# Shaping a minibinder against UPF0102 protein HY074_12455

A phenylalanine projects from a helix of UPF0102 protein HY074_12455, from a Deltaproteobacteria bacterium. With a nearby arginine and aliphatic side chains on adjacent strands, it forms the surface against which our 66-residue, two-helix binder lies. All structures and binding effects here are model predictions, not experimental findings.

Target, possibly one domain of the protein: MEKKPDLKPGPSTRERGLAAELLVRRHLVAGGFAFIESNFYWKGGELDLIFLDQAGVLVFVEVRSAADDSAWLRYTVSGAKQRRLINTALRYRMIRDFARRLPYRFDMAWVEGTRVEHWKNVLMT

Starting binder: MPSFVENEEEFYKFLDELAVPIVRSLRRYAKRSGDPDMTEEDIQEIAADILAQQIEAYYEEQEEEQ

Predicted starting complex, target first:
Amino acid sequence: MEKKPDLKPGPSTRERGLAAELLVRRHLVAGGFAFIESNFYWKGGELDLIFLDQAGVLVFVEVRSAADDSAWLRYTVSGAKQRRLINTALRYRMIRDFARRLPYRFDMAWVEGTRVEHWKNVLMT
Amino acid sequence: MPSFVENEEEFYKFLDELAVPIVRSLRRYAKRSGDPDMTEEDIQEIAADILAQQIEAYYEEQEEEQ
């Protein structure tokens, strides 16, 4: 198993990322999603949050925040990032037997302060 | 199992509360899709696996807070 890349960024960056993920999780659970797990890692890729929606769809949610300082990044996922998300999700579905049996999609959540914006189907898989 | 649950009755209630929305969502999918792989037995297996992941995530959160 490949070790994760150096995970010692400044504590404020990781702490802000975890806080944003918690806000998104609370938002989606309040909206009727069932939380499954967070921070699944494989070969340099990560799935931030993983849910089951009310229609039985497995939802991989990428969390973005204003702390990233770029509204431009809010609306884009680079080709390299897309490939990593797709590959990591394929691995997740191989490891979690239930995940192979369900339809799935990728969503994004934008966090600004305490406000969460949820965008569905941001990758067409 | 959660560290704060020592009573079997409370544990089964905790599992039921976690499982209800999962099973409901899977049944909706099964009805909508007509998927032959989504029998009631399959739904129960999938729900049990998802519940197991939820419980692992819950324990991991408790460890991080400590």

Each step applies one or more swaps to the template, the best binder so far.

## Step 1: p.Ile50Phe

Binder Ile50, in helix 2, rests against target Ile36 and Phe98. Phenylalanine here is predicted to be deleterious, and we keep the template. The variant cannot be placed reliably, perhaps because the ring is the wrong shape for this space.

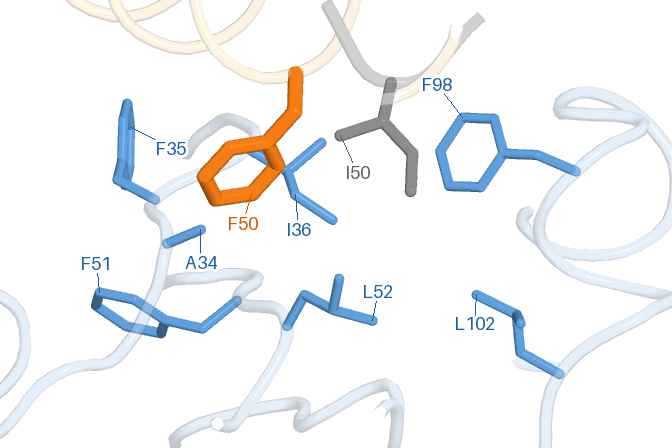
The p.Ile50Phe variant laid onto the template's pose near target Ile36 and Phe98, with the old side chain gray, the new one orange and target residues blue. Only one of the repeated predictions is pictured each time, with dashes for its possible hydrogen bonds; the text counts only contacts that most of the models share.

## Step 2: p.Arg28Val

In helix 1, binder Arg28 hydrogen-bonds to the backbone of target Gln54. The calculation favors valine, which enters the template. It leans on target Ala55, and a compact nonpolar contact may suit this loop better than a bond from a long, flexible side chain.

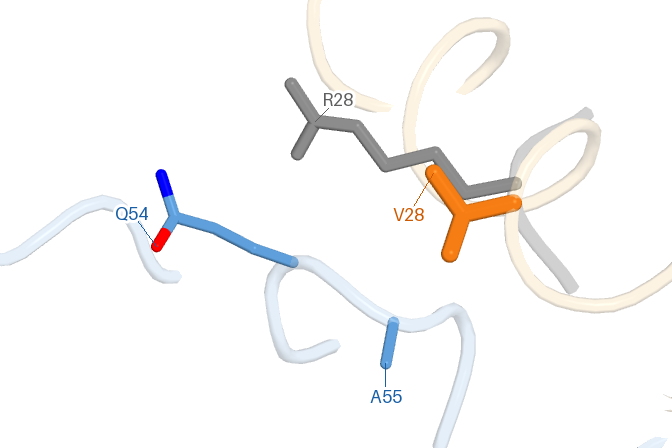
The p.Arg28Val swap beside target Gln54 and Ala55.

## Step 3: p.Ser25Arg, p.Asp37Glu and p.Asp49Ile

Binder Ser25 nestles against target Leu52 and Gln54, hydrogen-bonding to the backbone of Asp53, Gln54 and Gly56. Binder Asp37 grazes target Arg101, and binder Asp49 meets target Phe98. The combination is predicted to be severely damaging and is dropped. No convincing complex emerges. Arginine could crowd the target's loop, but no swap is tested alone.

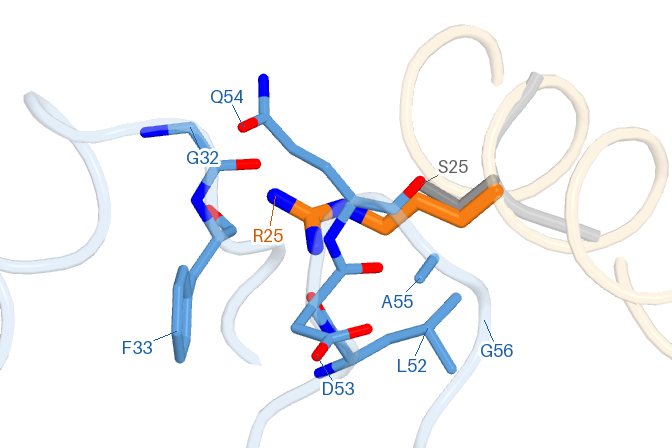
The p.Ser25Arg swap laid onto the template's pose at target Leu52 through Gly56.

## Step 4: p.Ser25Ala

This swap removes only the hydroxyl of binder Ser25, which sits against the backbone of target Asp53 and Gln54. It is disfavored by the calculation, so serine stays. The binding mode becomes uncertain, suggesting that the hydroxyl helps locate helix 1.

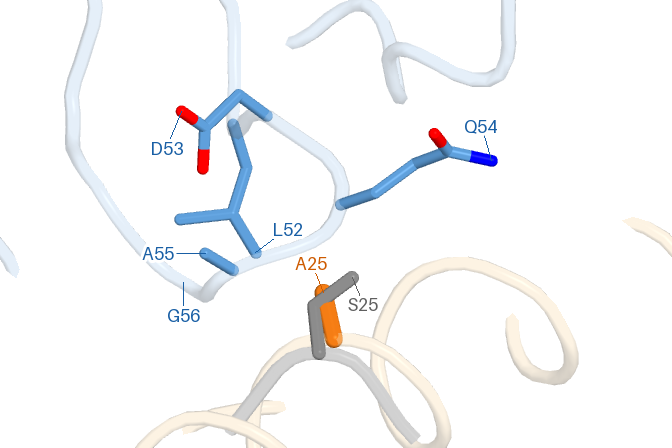
The p.Ser25Ala swap beside target Asp53, Gln54 and Gly56.

## Step 5: p.Met38Phe

Binder Met38, in the loop between the helices, has no persistent target contact. Its replacement is predicted to be deleterious and is set aside. The variant lacks a dependable pose, which the contacts do not explain.

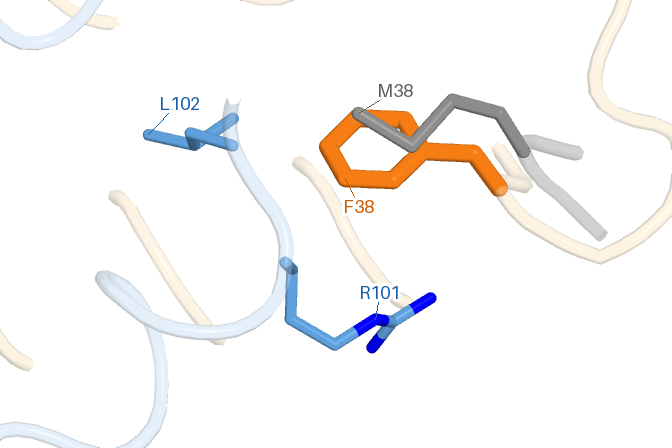
The p.Met38Phe swap near target Arg101 and Leu102.

## Step 6: p.Asp49Ala

Binder Asp49 holds a carboxylate against target Phe98. Alanine is predicted to be beneficial and is carried forward. It keeps the ring contact, although binder Glu45 loses a salt bridge to target Arg101. A methyl group probably costs less to bury here than a charge, and alanine also suits a helix.

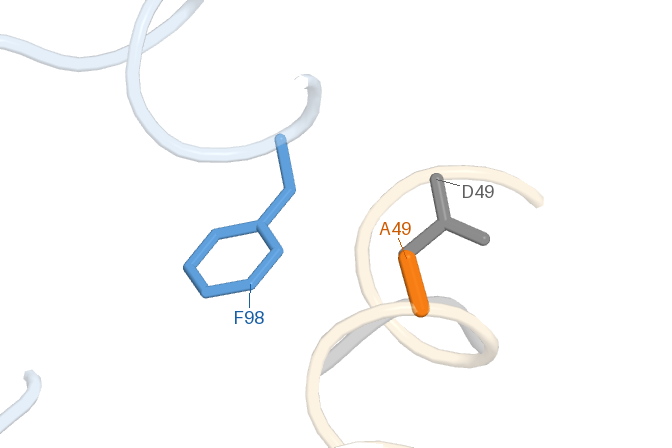
The p.Asp49Ala swap against target Phe98.

## Step 7: p.Gln53Ile

Binder Gln53 touches target Ile36, Glu37, Arg96 and Phe98, hydrogen-bonding to the charged pair. The swap is predicted to be advantageous and joins the template. Isoleucine keeps the same neighbors without those bonds, and binder Ile46 now reaches target Phe98. Nonpolar cover around the ring seems to outweigh the polar contacts.

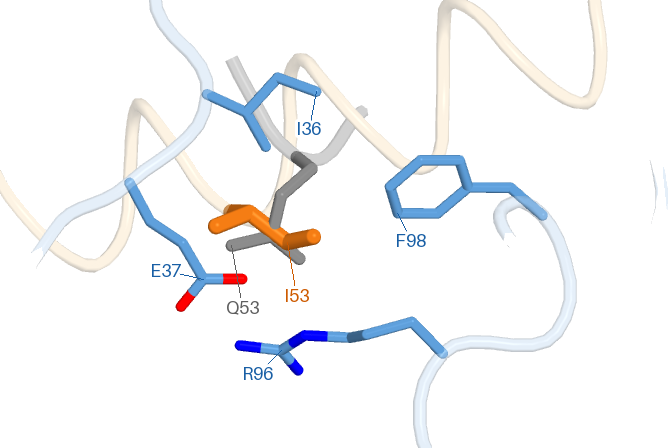
The p.Gln53Ile swap among target Ile36, Glu37, Arg96 and Phe98.

## Step 8: p.Ile50Leu

Here an isomer replaces binder Ile50, which bridges target Ile36 and Phe98. The calculation strongly disfavors it, and isoleucine remains. No trustworthy pose is found. Since size and hydrophobicity hardly change, the position of the branch probably matters.

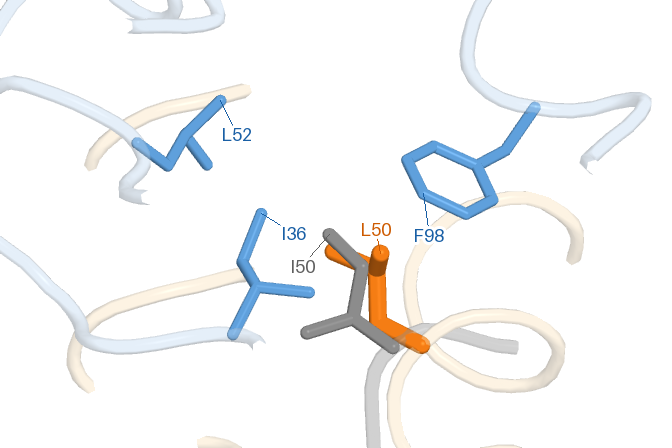
The p.Ile50Leu swap near target Ile36, Leu52 and Phe98.

## Step 9: p.Ile50Phe and p.Glu65Thr

Binder Ile50 still contacts target Ile36 and Phe98, while binder Glu65 has no regular partner. The pair is predicted to be highly deleterious and is discarded. Thr65 stays clear, and Phe50 reaches further, to target Leu52, Leu58 and Leu102. However, binder Ser25, Ile46 and Ile53 lose their packing against target Leu52, Arg101 and Ile36, respectively. The ring may gain its contacts by unseating its neighbors.

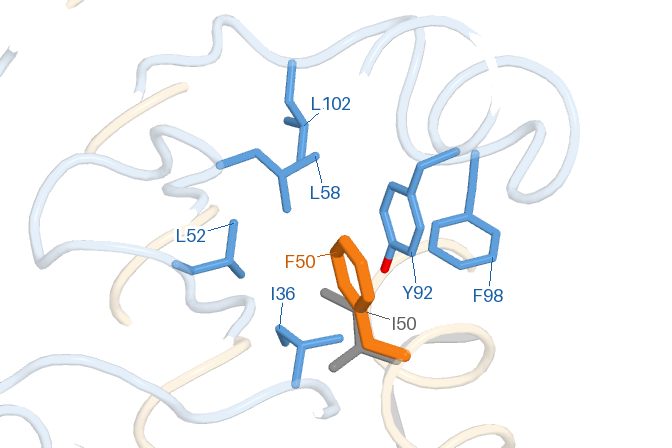
The p.Ile50Phe swap among target Ile36, Leu52, Leu58, Phe98 and Leu102.

## Step 10: p.Ile46Phe and p.Ile50His

Binder Ile46 lies against target Phe98 and Arg101, one turn from binder Ile50 on target Ile36 and Phe98. These swaps are predicted to be very damaging, leaving the template unchanged. The complex is poorly defined. A polar ring in a greasy site is a plausible cause, though Phe46 may contribute.

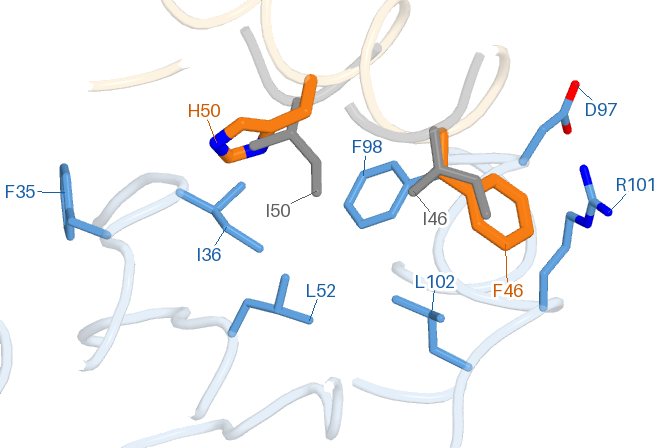
The p.Ile46Phe and p.Ile50His swaps laid onto the template's pose near target Ile36, Phe98 and Arg101.

## Step 11: p.Pro21Thr, p.Tyr29Arg and p.Asp42Val

Binder Pro21 makes no lasting contact, binder Tyr29 covers target Leu102 and Pro103, and binder Asp42 forms a salt bridge with target Arg101. Together the swaps are favored by the calculation, and all are retained. Thr21 meets target Ala34, Arg29 lies along target Gly56 and Pro103, and Val42 touches target Arg101 without charge pairing. Removing proline may regularize helix 1, but the credit cannot be divided.

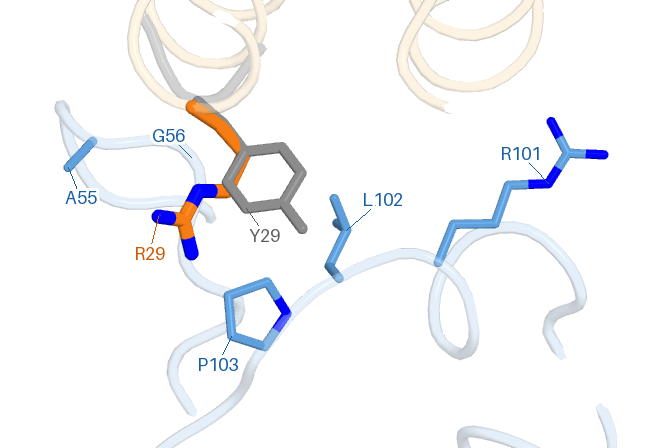
The p.Tyr29Arg swap near target Gly56, Leu102 and Pro103.

## Step 12: p.Phe14Tyr and p.Gln54Asn

Binder Phe14 has no consistent target partner, while binder Gln54 hydrogen-bonds to the backbone of target Phe35 and Ile36. This pair is predicted to be beneficial and gives the new template. The shorter Asn54 preserves those bonds, and Tyr14 adds one to target Arg25. The binder's N-terminus also engages, with the Ser3 backbone bonding to target Arg26 and Phe4 touching target Val29. The broader footprint may explain the gain, to which either swap could contribute.

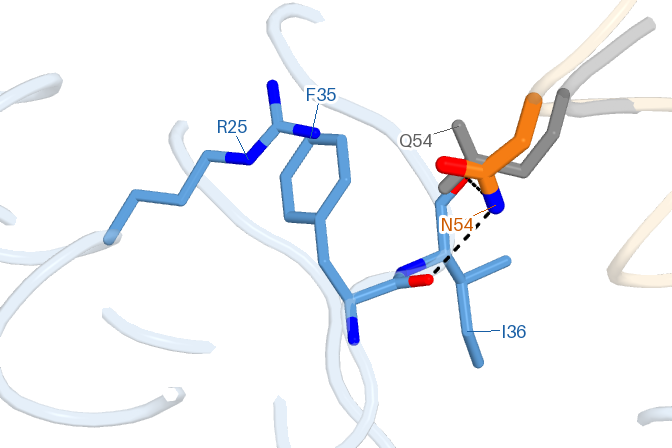
The p.Gln54Asn swap beside target Arg25, Phe35 and Ile36.

## Step 13: p.Pro2Gly and p.Met38Phe

Binder Pro2 rests on target Leu22, and binder Met38 brushes target Arg101 and Leu102. The predicted effect is neutral, so neither swap is adopted. Gly2 nearly lets go of target Leu22, while Phe38 settles against target Leu102. These changes may cancel, and the contrast with step 5 suggests that Phe38 depends on context.

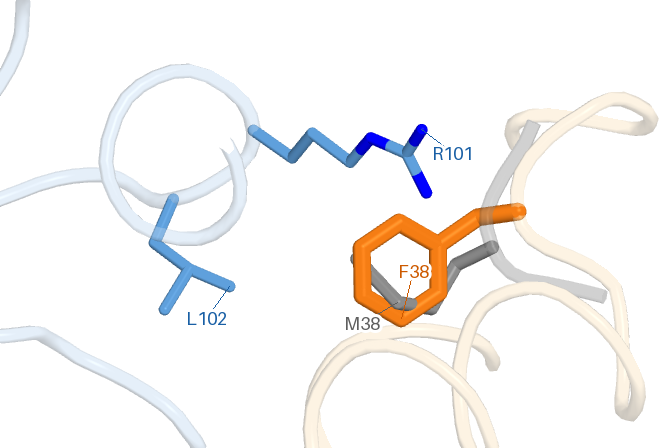
The p.Met38Phe swap beside target Arg101 and Leu102.

## Step 14: p.Phe4Tyr, p.Leu18Phe and p.Asn54His

Binder Phe4 sits among target Leu22, Arg25, Arg26 and Val29. Binder Leu18 touches target Ala34, and binder Asn54 bonds to the backbone of target Phe35 and Ile36. The calculation disfavors the set, and the template stands. Phe18 and His54 both gain contact with target Phe35, but Tyr4 disengages, and binder Ser3 and Tyr14 lose their hydrogen bonds. Release of the N-terminal region may be the cost, whichever swap causes it.

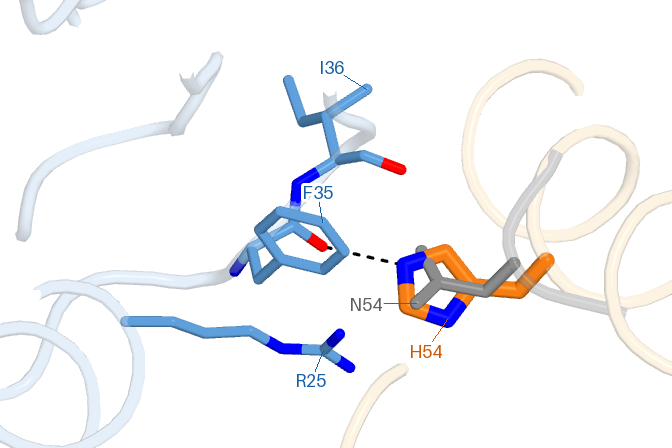
The p.Asn54His swap beside target Arg25, Phe35 and Ile36.

## Step 15: p.Leu18Met, p.Ser25Leu and p.Ala49Met

Binder Leu18 contacts target Ala34, binder Ser25 bonds to the backbone of target Asp53 and Gly56, and binder Ala49 faces target Phe98. The swaps are predicted to be strongly deleterious and are left behind. Met49 keeps its partner, Met18 only skims target Phe35, and Leu25 touches target Leu52 and Gln54 without hydrogen bonds. Losing serine is a likely contributor, consistent with step 4.

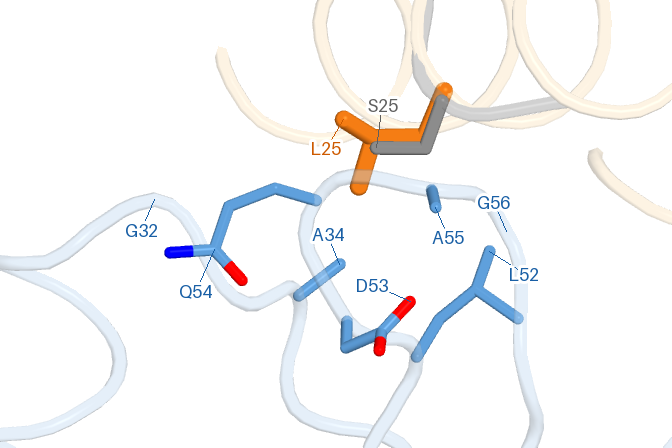
The p.Ser25Leu swap along target Leu52 through Gly56.

## Step 16: p.Met1Ile and p.Ile22Gln

Binder Met1 is free of steady contacts, and binder Ile22 lightly touches target Ala34 and Leu52. The prediction is markedly damaging, so both residues stay. Local contacts hardly change, yet the binder shifts and its Ser3 loses the bond to target Arg26. Glutamine might disturb nonpolar packing around helix 1, but the contacts do not settle the cause.

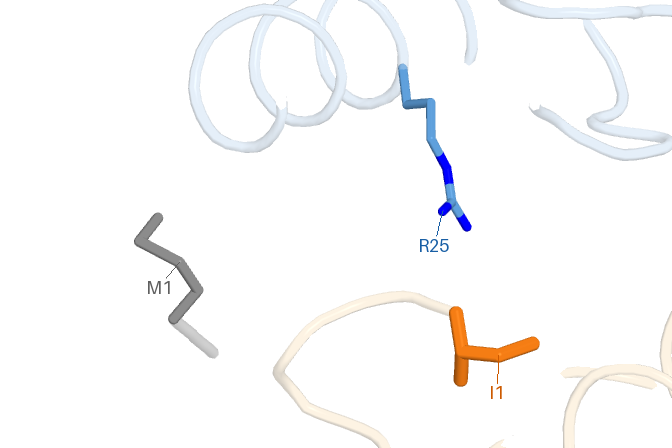
The p.Met1Ile swap near target Arg25, with the old binder laid onto the new pose.

## Step 17: p.Val42Phe

Binder Val42 lies against target Arg101. Phenylalanine is predicted to be tolerated, with no real gain, and valine is kept. The ring takes over the contact while binder Ile46 loses its own with that arginine, apparently an even trade.

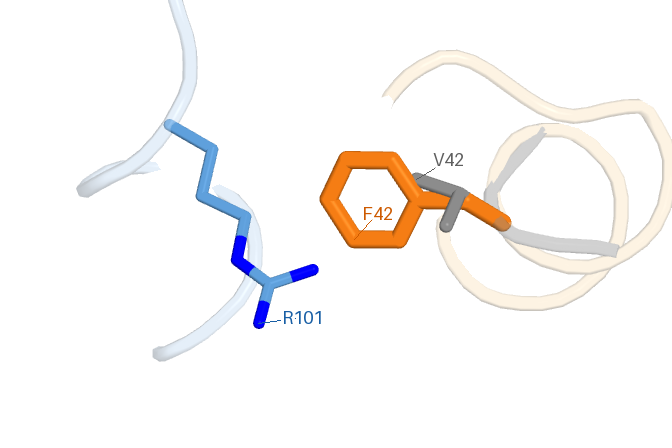
The p.Val42Phe swap against target Arg101.

## Step 18: p.Pro2Trp, p.Arg32Glu and p.Glu60Tyr

Binder Pro2 contacts target Leu22, binder Arg32 grazes target Ala55, and binder Glu60 has no stable partner. The set is predicted to be neutral and is not carried forward. Glu32 and Tyr60 stay off the target. Trp2 and binder Met1 engage target Arg25, perhaps offsetting the contacts lost by binder Ser3 with target Arg26 and binder Phe4 with target Val29.

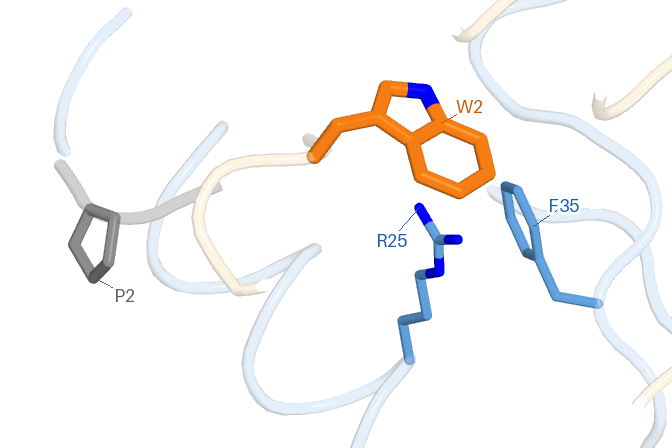
The p.Pro2Trp swap near target Arg25 and Phe35, with the old binder laid onto the new pose.

## The resulting design

The best design is the template from step 12, carrying p.Phe14Tyr, p.Pro21Thr, p.Arg28Val, p.Tyr29Arg, p.Asp42Val, p.Asp49Ala, p.Gln53Ile and p.Gln54Asn. The calculation strongly favors it over the start and models its interface with confidence.

Final binder: MPSFVENEEEFYKYLDELAVTIVRSLRVRAKRSGDPDMTEEVIQEIAAAILAINIEAYYEEQEEEQ

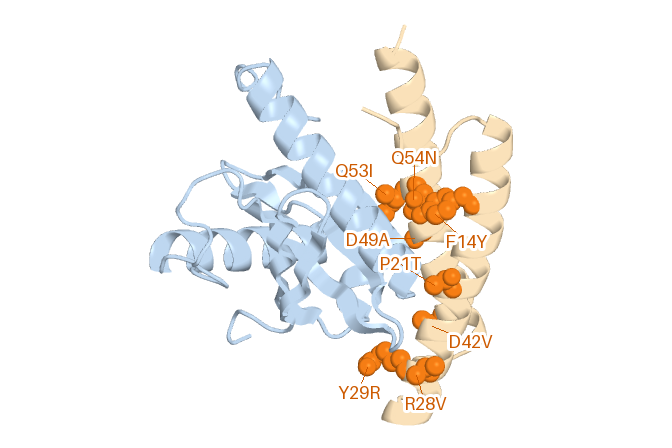
The final complex, with the target pale blue, the binder pale orange and side chains that differ from the start as orange spheres.

## What this target wants

The predictions favor nonpolar cover around target Phe98 and Ile36, supplied by binder Ile46, Ala49, Ile50 and Ile53. Position 50 appears to need isoleucine's shape, since every variant with leucine, phenylalanine or histidine there is disfavored. Beside target Arg101, binder position 42 accepts valine or phenylalanine, while binder Glu45 provides a salt bridge.

Polar side chains are favored where they meet target backbone: binder Ser25 at the turn from Asp53 to Gly56, and an amide at binder position 54 along Phe35 and Ile36. Target Ala55 suits a compact valine at binder position 28. The best model also holds the target helix bearing Arg25 and Arg26 through binder Ser3, Phe4 and Tyr14, though their separate contributions are untested.

The calculations argue against replacing binder Ser25 or Ile50, placing a carboxylate against target Phe98, or adding bulk whose new contacts displace existing ones.